Our target is an adenosine deaminase domain-containing protein from Aspergillus. The site we are looking at is a short strand with helices and loops around it, a mixture of hydrophobic and charged surfaces.

Here is the target: MSSSNAVLANATIREYRDLIRNQDDEFIKQMPKVEMHVHIEGTMTPELRWPLAVRHRIPIPNPRTGKYCRDLSELKGLYDLLDDLEQGGVEGGMLRFFELYYGGFDVLRDEEDFYLLAMNYFQRAARMNIRYCEPFFDPQGHTRRGVSLDTVMKGLQRAQLEAAEKLNACTETSISEHIG

And here is the starting minibinder, 73 residues long: MVSLEELRRRFERAWKALAREDGLDPDDVTVEAEEIPAAESGRGPYLKVTVRQRRTGQVYILAVSHEFFGRLR

The predicted pose of the binder on its target:
């Protein structure tokens, strides 16, 4: 890995494309990368959201049934609503996306929640060798729910430090507030 | 030298595998690849790979170049 990284660090774009031609998919996974823009709340997965919802006793509405999701499988089904996006057009798809996105804010209450959110992303970033990232968050989305900015930042920063130390991922990170 | 389209396909395959490992639907993964010239980047040229996870709205905007790798060394 280290000698491959040194070669990639000194290669031009043309050289990268030549090197990739004769490599397998593992090489693609291990190429050093920079993530230029990521909304950290948007990295929520149903596999993370479900246990957080259970811990906080926050039921998740299922608009397909008019009831609450009974288990993770039903929640994952809501994330698979591509047909609603395609059939309802751009407006319908955007509405569904925002419902999932902001619904995820409901389960982000304490420092541990934000730590787990960011760590969930950093673990994925590590598997694809993302070495630098710029995660953003929406401060008003959390303070409106009574979650202090200090709580958010402590969780996110703890995850960043752990990822840099233990995962060798995003060893340099710029965590920013998205105002607006 | 691999074509830009072949590069796109290989990144797409890698991210589909990652999505599968995470329990996400790999069919939701799409990838675009673009070479960004130095004049546009304000630095040396780089390869921009945009990965989208359609149902979650997740987007990765990745840069691959020696200037970024040198910074990370």

The structures I describe are predictions, and the effects on binding are computed from them, with nothing measured. We compare each variant with the parent, meaning the best design so far, and edits always refer to the binder.

We begin with p.Ile61Phe/p.Leu72Phe. Ile61, in the binder's third strand, pairs its backbone with target Met36 and rests against that residue, while Leu72, in the second helix, has no steady partner. This pair probably impairs binding. No reliable placement emerges for the variant; the rings may be too bulky, but we cannot blame either alone.

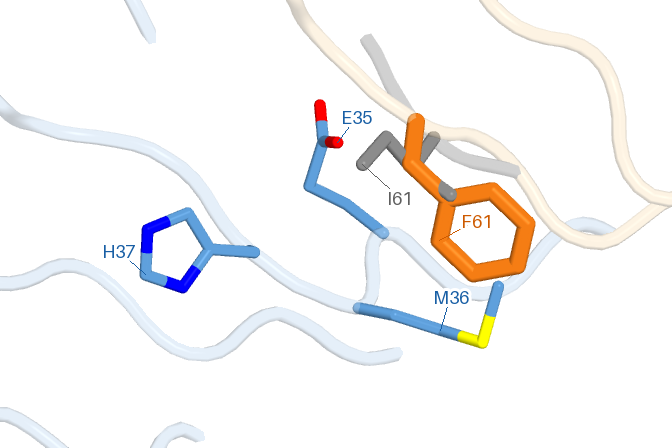
Here is p.Ile61Phe beside target Glu35, Met36 and His37, with the old side chain gray, the new one orange and target residues blue. Dashes in these pictures mark polar contacts in a single prediction; a bond that most other predictions lack is treated as absent in the text.

Next is p.Phe69Tyr, in the second helix, where the phenylalanine leans on target Tyr16. Predicted affinity turns out higher, and this becomes the parent. The binder shifts, its Arg10 gaining a salt bridge to target Asp24, while the tyrosine only grazes target Met31. The benefit may therefore come from the new seating.

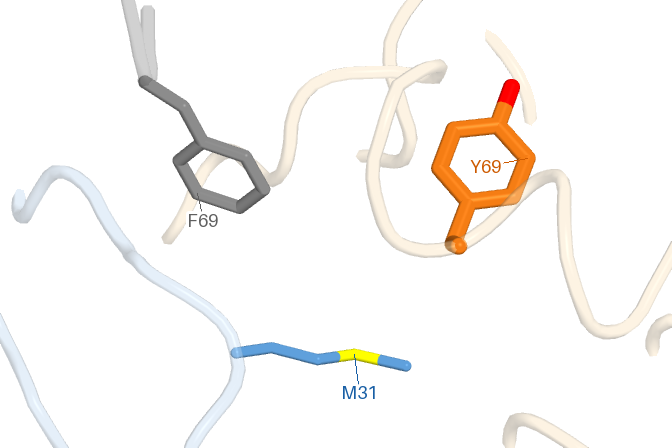
This is p.Phe69Tyr with target Met31.

Now take p.Arg13Glu, in the first helix. The arginine forms a salt bridge with target Asp25, though it also lies against the like-charged target Arg21. With the edit introduced, modelled affinity falls. The glutamate finds no lasting contact, presumably because an acid cannot replace the pairing with Asp25.

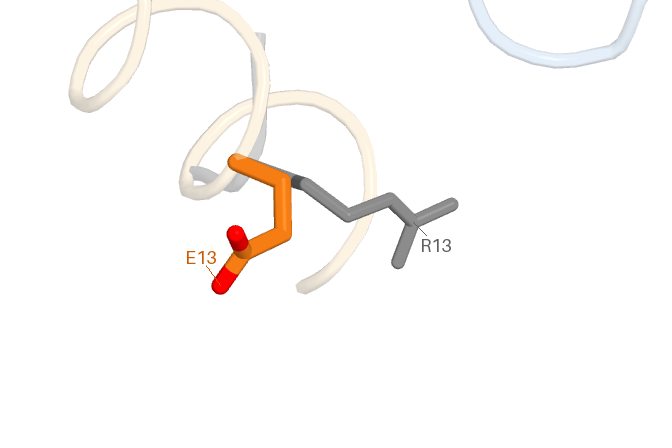
We see p.Arg13Glu, with no target residue near enough to draw.

In p.Asp25Asn/p.Phe68Tyr, the binder's loop residue Asp25 starts near another acid, target Asp80, and its Phe68, in the second helix, touches target Pro32. These edits are predicted to improve binding greatly, and both carry forward. The asparagine hydrogen-bonds to Asp80, and the tyrosine stays on Pro32. Trading repulsion for a hydrogen bond is a plausible explanation, although neither edit is tested alone.

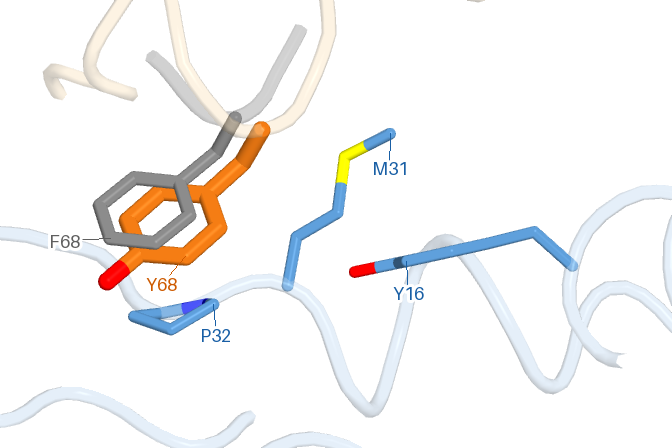
This view shows p.Phe68Tyr with target Tyr16, Met31 and Pro32.

Back on the first helix, consider p.Leu18Lys/p.Asp22His. Both original residues touch target Arg124, the aspartate through a salt bridge. Computed affinity comes out far lower, and the complex has no dependable arrangement. Adding a positive charge and removing a negative one beside an arginine is likely unfavorable.

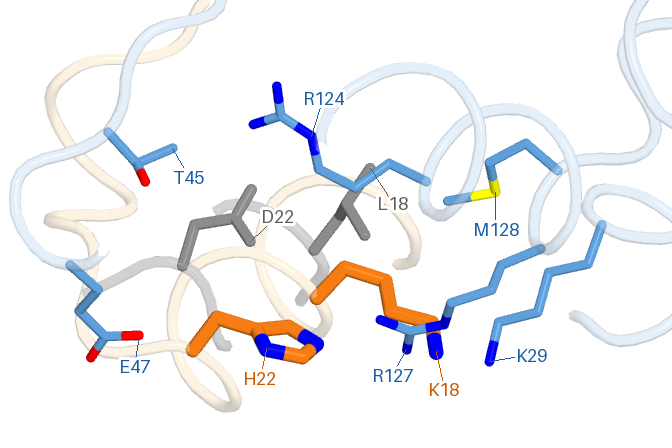
Here p.Leu18Lys/p.Asp22His appears with target residues including Thr45, Arg124, Arg127 and Met128.

The loop edit p.Asp28Ser replaces an acid that sits near target Asp80 and hydrogen-bonds to the backbone of target Leu81. With serine in place, predicted affinity drops sharply. The serine merely brushes target Asp83, and binder Asn25 loses its hydrogen bond to Asp80. The aspartate may have been positioning this loop despite the nearby like charge.

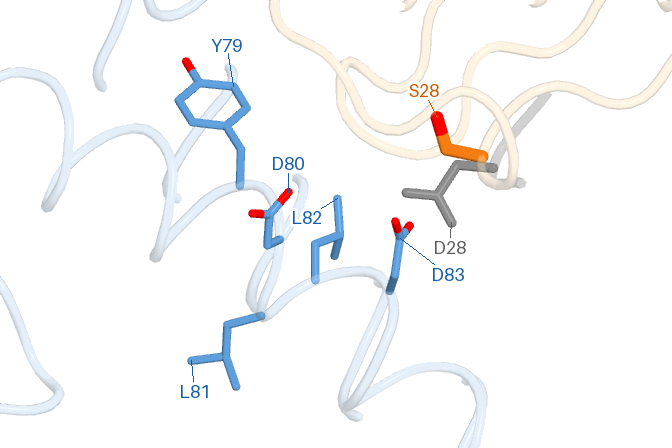
We see p.Asp28Ser along the target stretch from Tyr79 to Asp83.

With p.Asn25Lys/p.Ile61Trp, we change both the asparagine bonded to target Asp80 and the isoleucine paired with target Met36. The combination probably impairs binding severely. No convincing pose is found. Both variants with an aromatic residue at binder position 61 behave this way, which suggests crowding, but each carries a second edit.

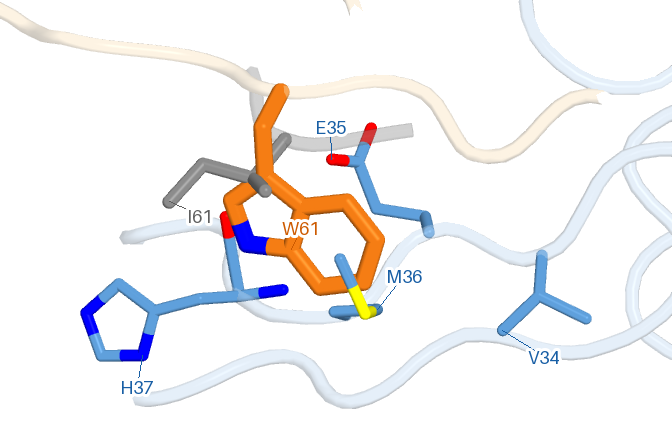
This is p.Ile61Trp beside the target strand from Val34 to His37.

What about p.Arg54Trp, at a loop position resting on target Leu81? Expected affinity turns out about the same, so we keep the parent. The tryptophan only skims target Leu81 and Phe97, perhaps burying too little of its ring to matter.

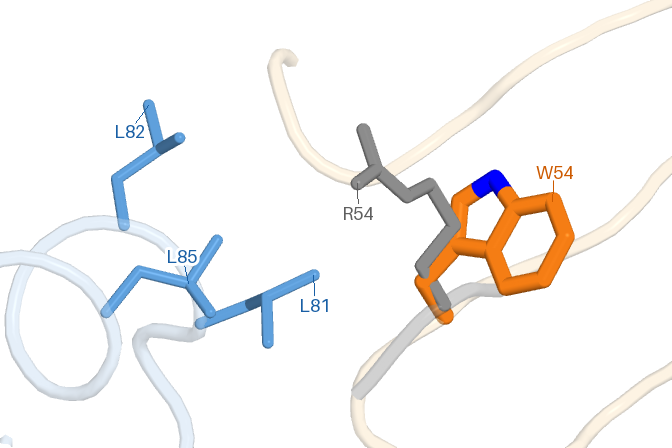
Target Leu81, Leu82 and Leu85 accompany p.Arg54Trp.

Now we try p.Arg10Ile, in the first helix, where the parent's arginine lies against target Ile28. With this edit, modelled affinity falls steeply, and the binder cannot be placed with confidence. Isoleucine might seem a fine partner for Ile28, but the position apparently needs arginine's reach or its charged tip.

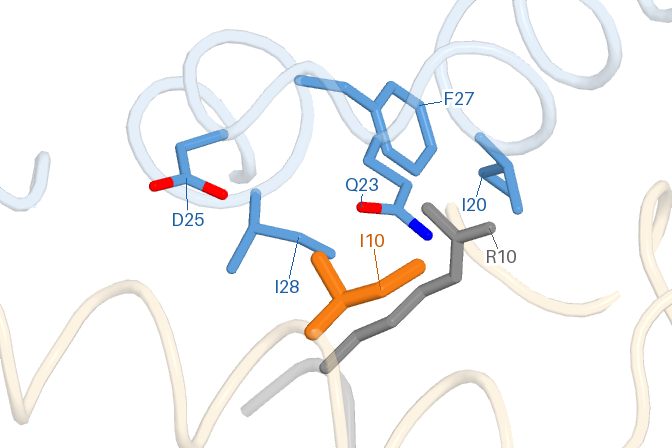
Here is p.Arg10Ile with target Ile20, Gln23, Asp25, Phe27 and Ile28.

Further along that helix, p.Glu21Arg reverses a charge that pairs with target Arg127. This is predicted to weaken binding greatly. The new arginine still lies against Arg127, so attraction has presumably become repulsion.

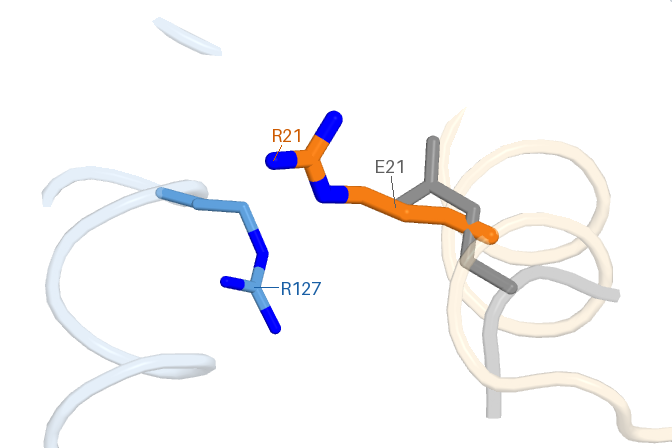
This view shows p.Glu21Arg and target Arg127.

On the third strand, p.Tyr60Arg replaces a ring that touches target Glu35, Val38 and Tyr121. Computed affinity turns out higher, and we adopt this variant as the parent. The arginine gives up Tyr121 but keeps the other contacts and adds a salt bridge to Glu35. Its long stem seems to supply the packing while its tip complements the acid.

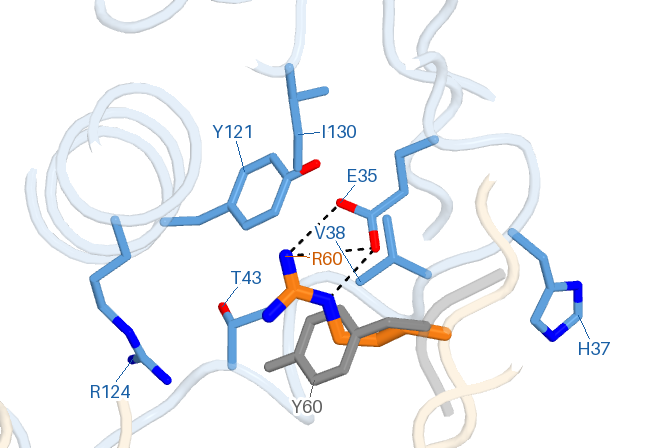
We see p.Tyr60Arg among target residues including Glu35, Val38 and Tyr121.

Next comes p.Ala14Leu/p.Arg55Ile. The alanine, in the first helix, meets target Ile28, and the loop arginine lies against target Tyr79, Leu81 and Leu100. With both introduced, predicted affinity holds roughly steady, and the parent stays. The leucine additionally reaches target Lys29 and Met128, and the isoleucine keeps the arginine's partners. Losses elsewhere, including the salt bridge from binder Asp22 to target Arg127, may offset the added packing.

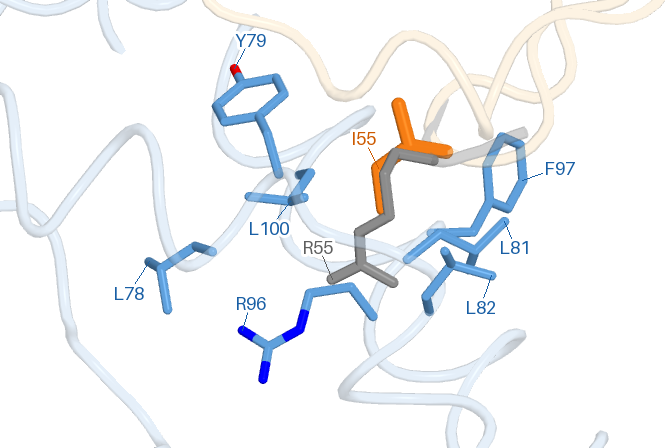
Here p.Arg55Ile sits among target residues including Tyr79, Leu81 and Leu100.

The edit p.Phe11Tyr adds a hydroxyl to a first-helix ring nestled against target Ile28 and Met31. It probably impairs binding. The tyrosine keeps both partners, but binder Ala14 and Leu18 lose contact with target Ile28 and Met128, respectively. A polar group in this hydrophobic patch may nudge the helix away.

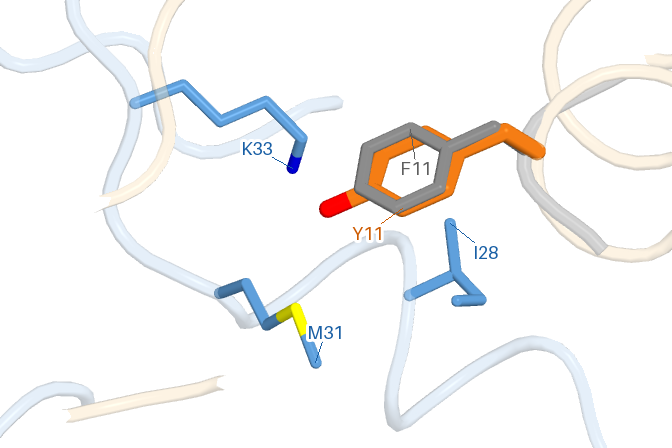
This is p.Phe11Tyr with target Ile28, Met31 and Lys33.

We return to binder position 10 with p.Arg10Lys. In the current parent, the arginine touches target Ile28 and forms a salt bridge with target Asp24. Modelled affinity comes out lower. Lysine preserves both interactions, so the local contacts do not explain the difference, though it suggests that positive charge alone is insufficient.

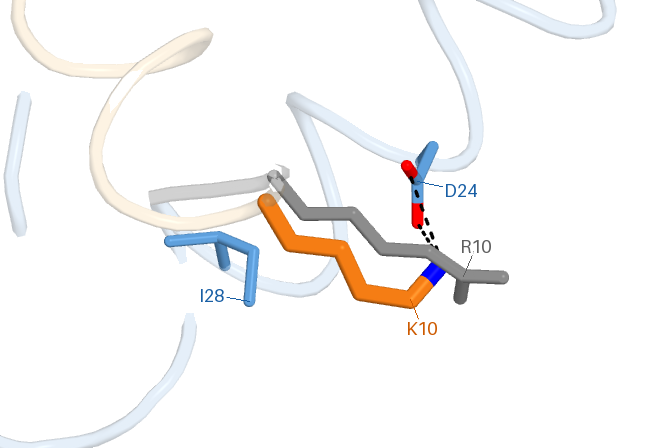
Target Asp24 and Ile28 appear beside p.Arg10Lys.

Now consider p.Ala63Val, on the third strand, where alanine pairs its backbone with target Val34 and touches target Met36. With valine there, predicted affinity falls a long way. The backbone hydrogen bond survives, but the Met36 contact disappears. A branched side chain may keep the strands from settling together.

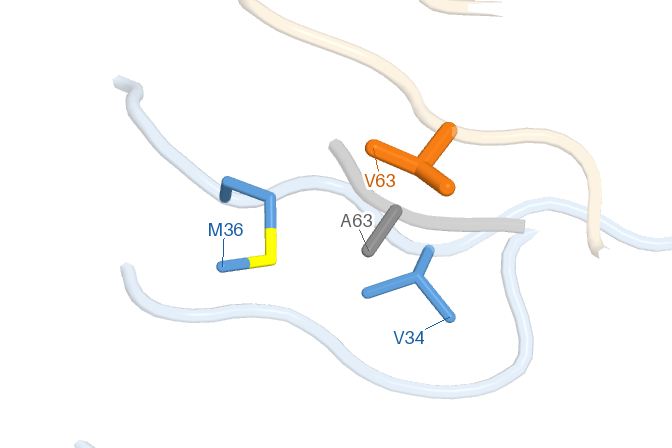
We see p.Ala63Val with target Val34 and Met36.

In p.Glu21Trp/p.Asn25Lys, we replace the glutamate that pairs with target Lys29 and Arg127, and the asparagine bonded to target Asp80. Together they are expected to impair binding severely. The tryptophan hardly reaches Arg127, while the lysine makes a salt bridge to Asp80. Losing the glutamate's bridges is a likely cost, consistent with p.Glu21Arg, although the lysine may contribute too.

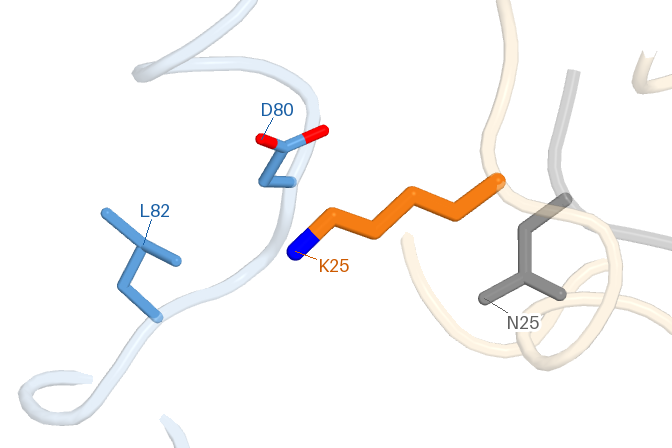
This view shows p.Asn25Lys with target Asp80 and Leu82.

The edit p.Val64Leu lengthens a third-strand side chain that sits against target Met31 and Lys33. Computed affinity turns out lower. Leucine keeps both neighbors, but contacts slip elsewhere, including binder Arg71 on target Phe27. The extra bulk may disturb how the binder's helices sit.

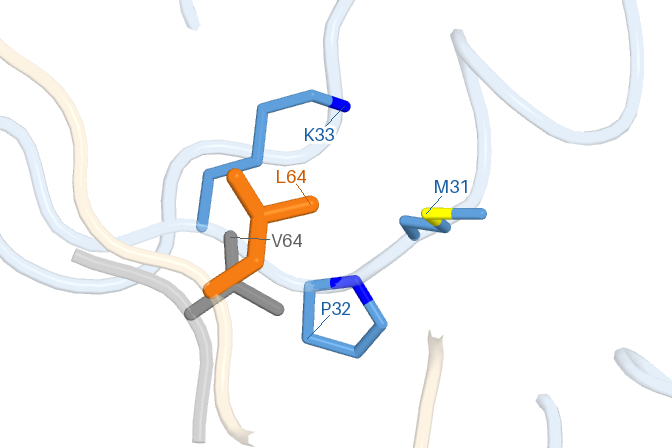
Here is p.Val64Leu with target Met31, Pro32 and Lys33.

So the best design overall carries p.Asp25Asn/p.Tyr60Arg/p.Phe68Tyr/p.Phe69Tyr. It is predicted to bind far better than the start, with a confidently modelled interface.

Its sequence is: MVSLEELRRRFERAWKALAREDGLNPDDVTVEAEEIPAAESGRGPYLKVTVRQRRTGQVRILAVSHEYYGRLR

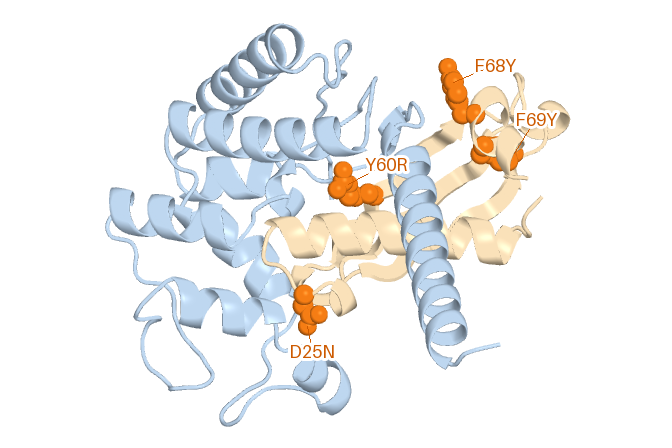
The whole complex shows the target in pale blue and the binder in pale orange, with side chains that differ from the start as orange spheres.

What, then, does this target want? The predictions favor a binder strand that pairs with the target's backbone from Val34 to His37, through binder Ile61 and Ala63. They prefer a small alanine at position 63, valine over leucine at 64, and arginine at 60 to meet target Glu35.

Along the first helix, they favor a hydrophobic center, with binder Phe11, Ala14, Trp15 and Leu18 covering target Ile28, Met31 and Met128. Complementary charges flank it: binder Arg10 and Arg13 face target Asp24 and Asp25, while binder Glu21 and Asp22 face target Lys29, Arg124 and Arg127. In the following loop they favor keeping Asp28, and the best design offers target Asp80 a neutral asparagine. Binder tyrosines 68 and 69 complete the surface over target Met31 and Pro32.

The predictions argue against reversing the helix's paired charges, replacing binder Arg10 even with lysine, adding a hydroxyl to binder Phe11, or enlarging binder positions 63, 64 and possibly 61. The more hydrophobic residues tried at binder positions 14, 54 and 55 are tolerated, but bring no predicted gain.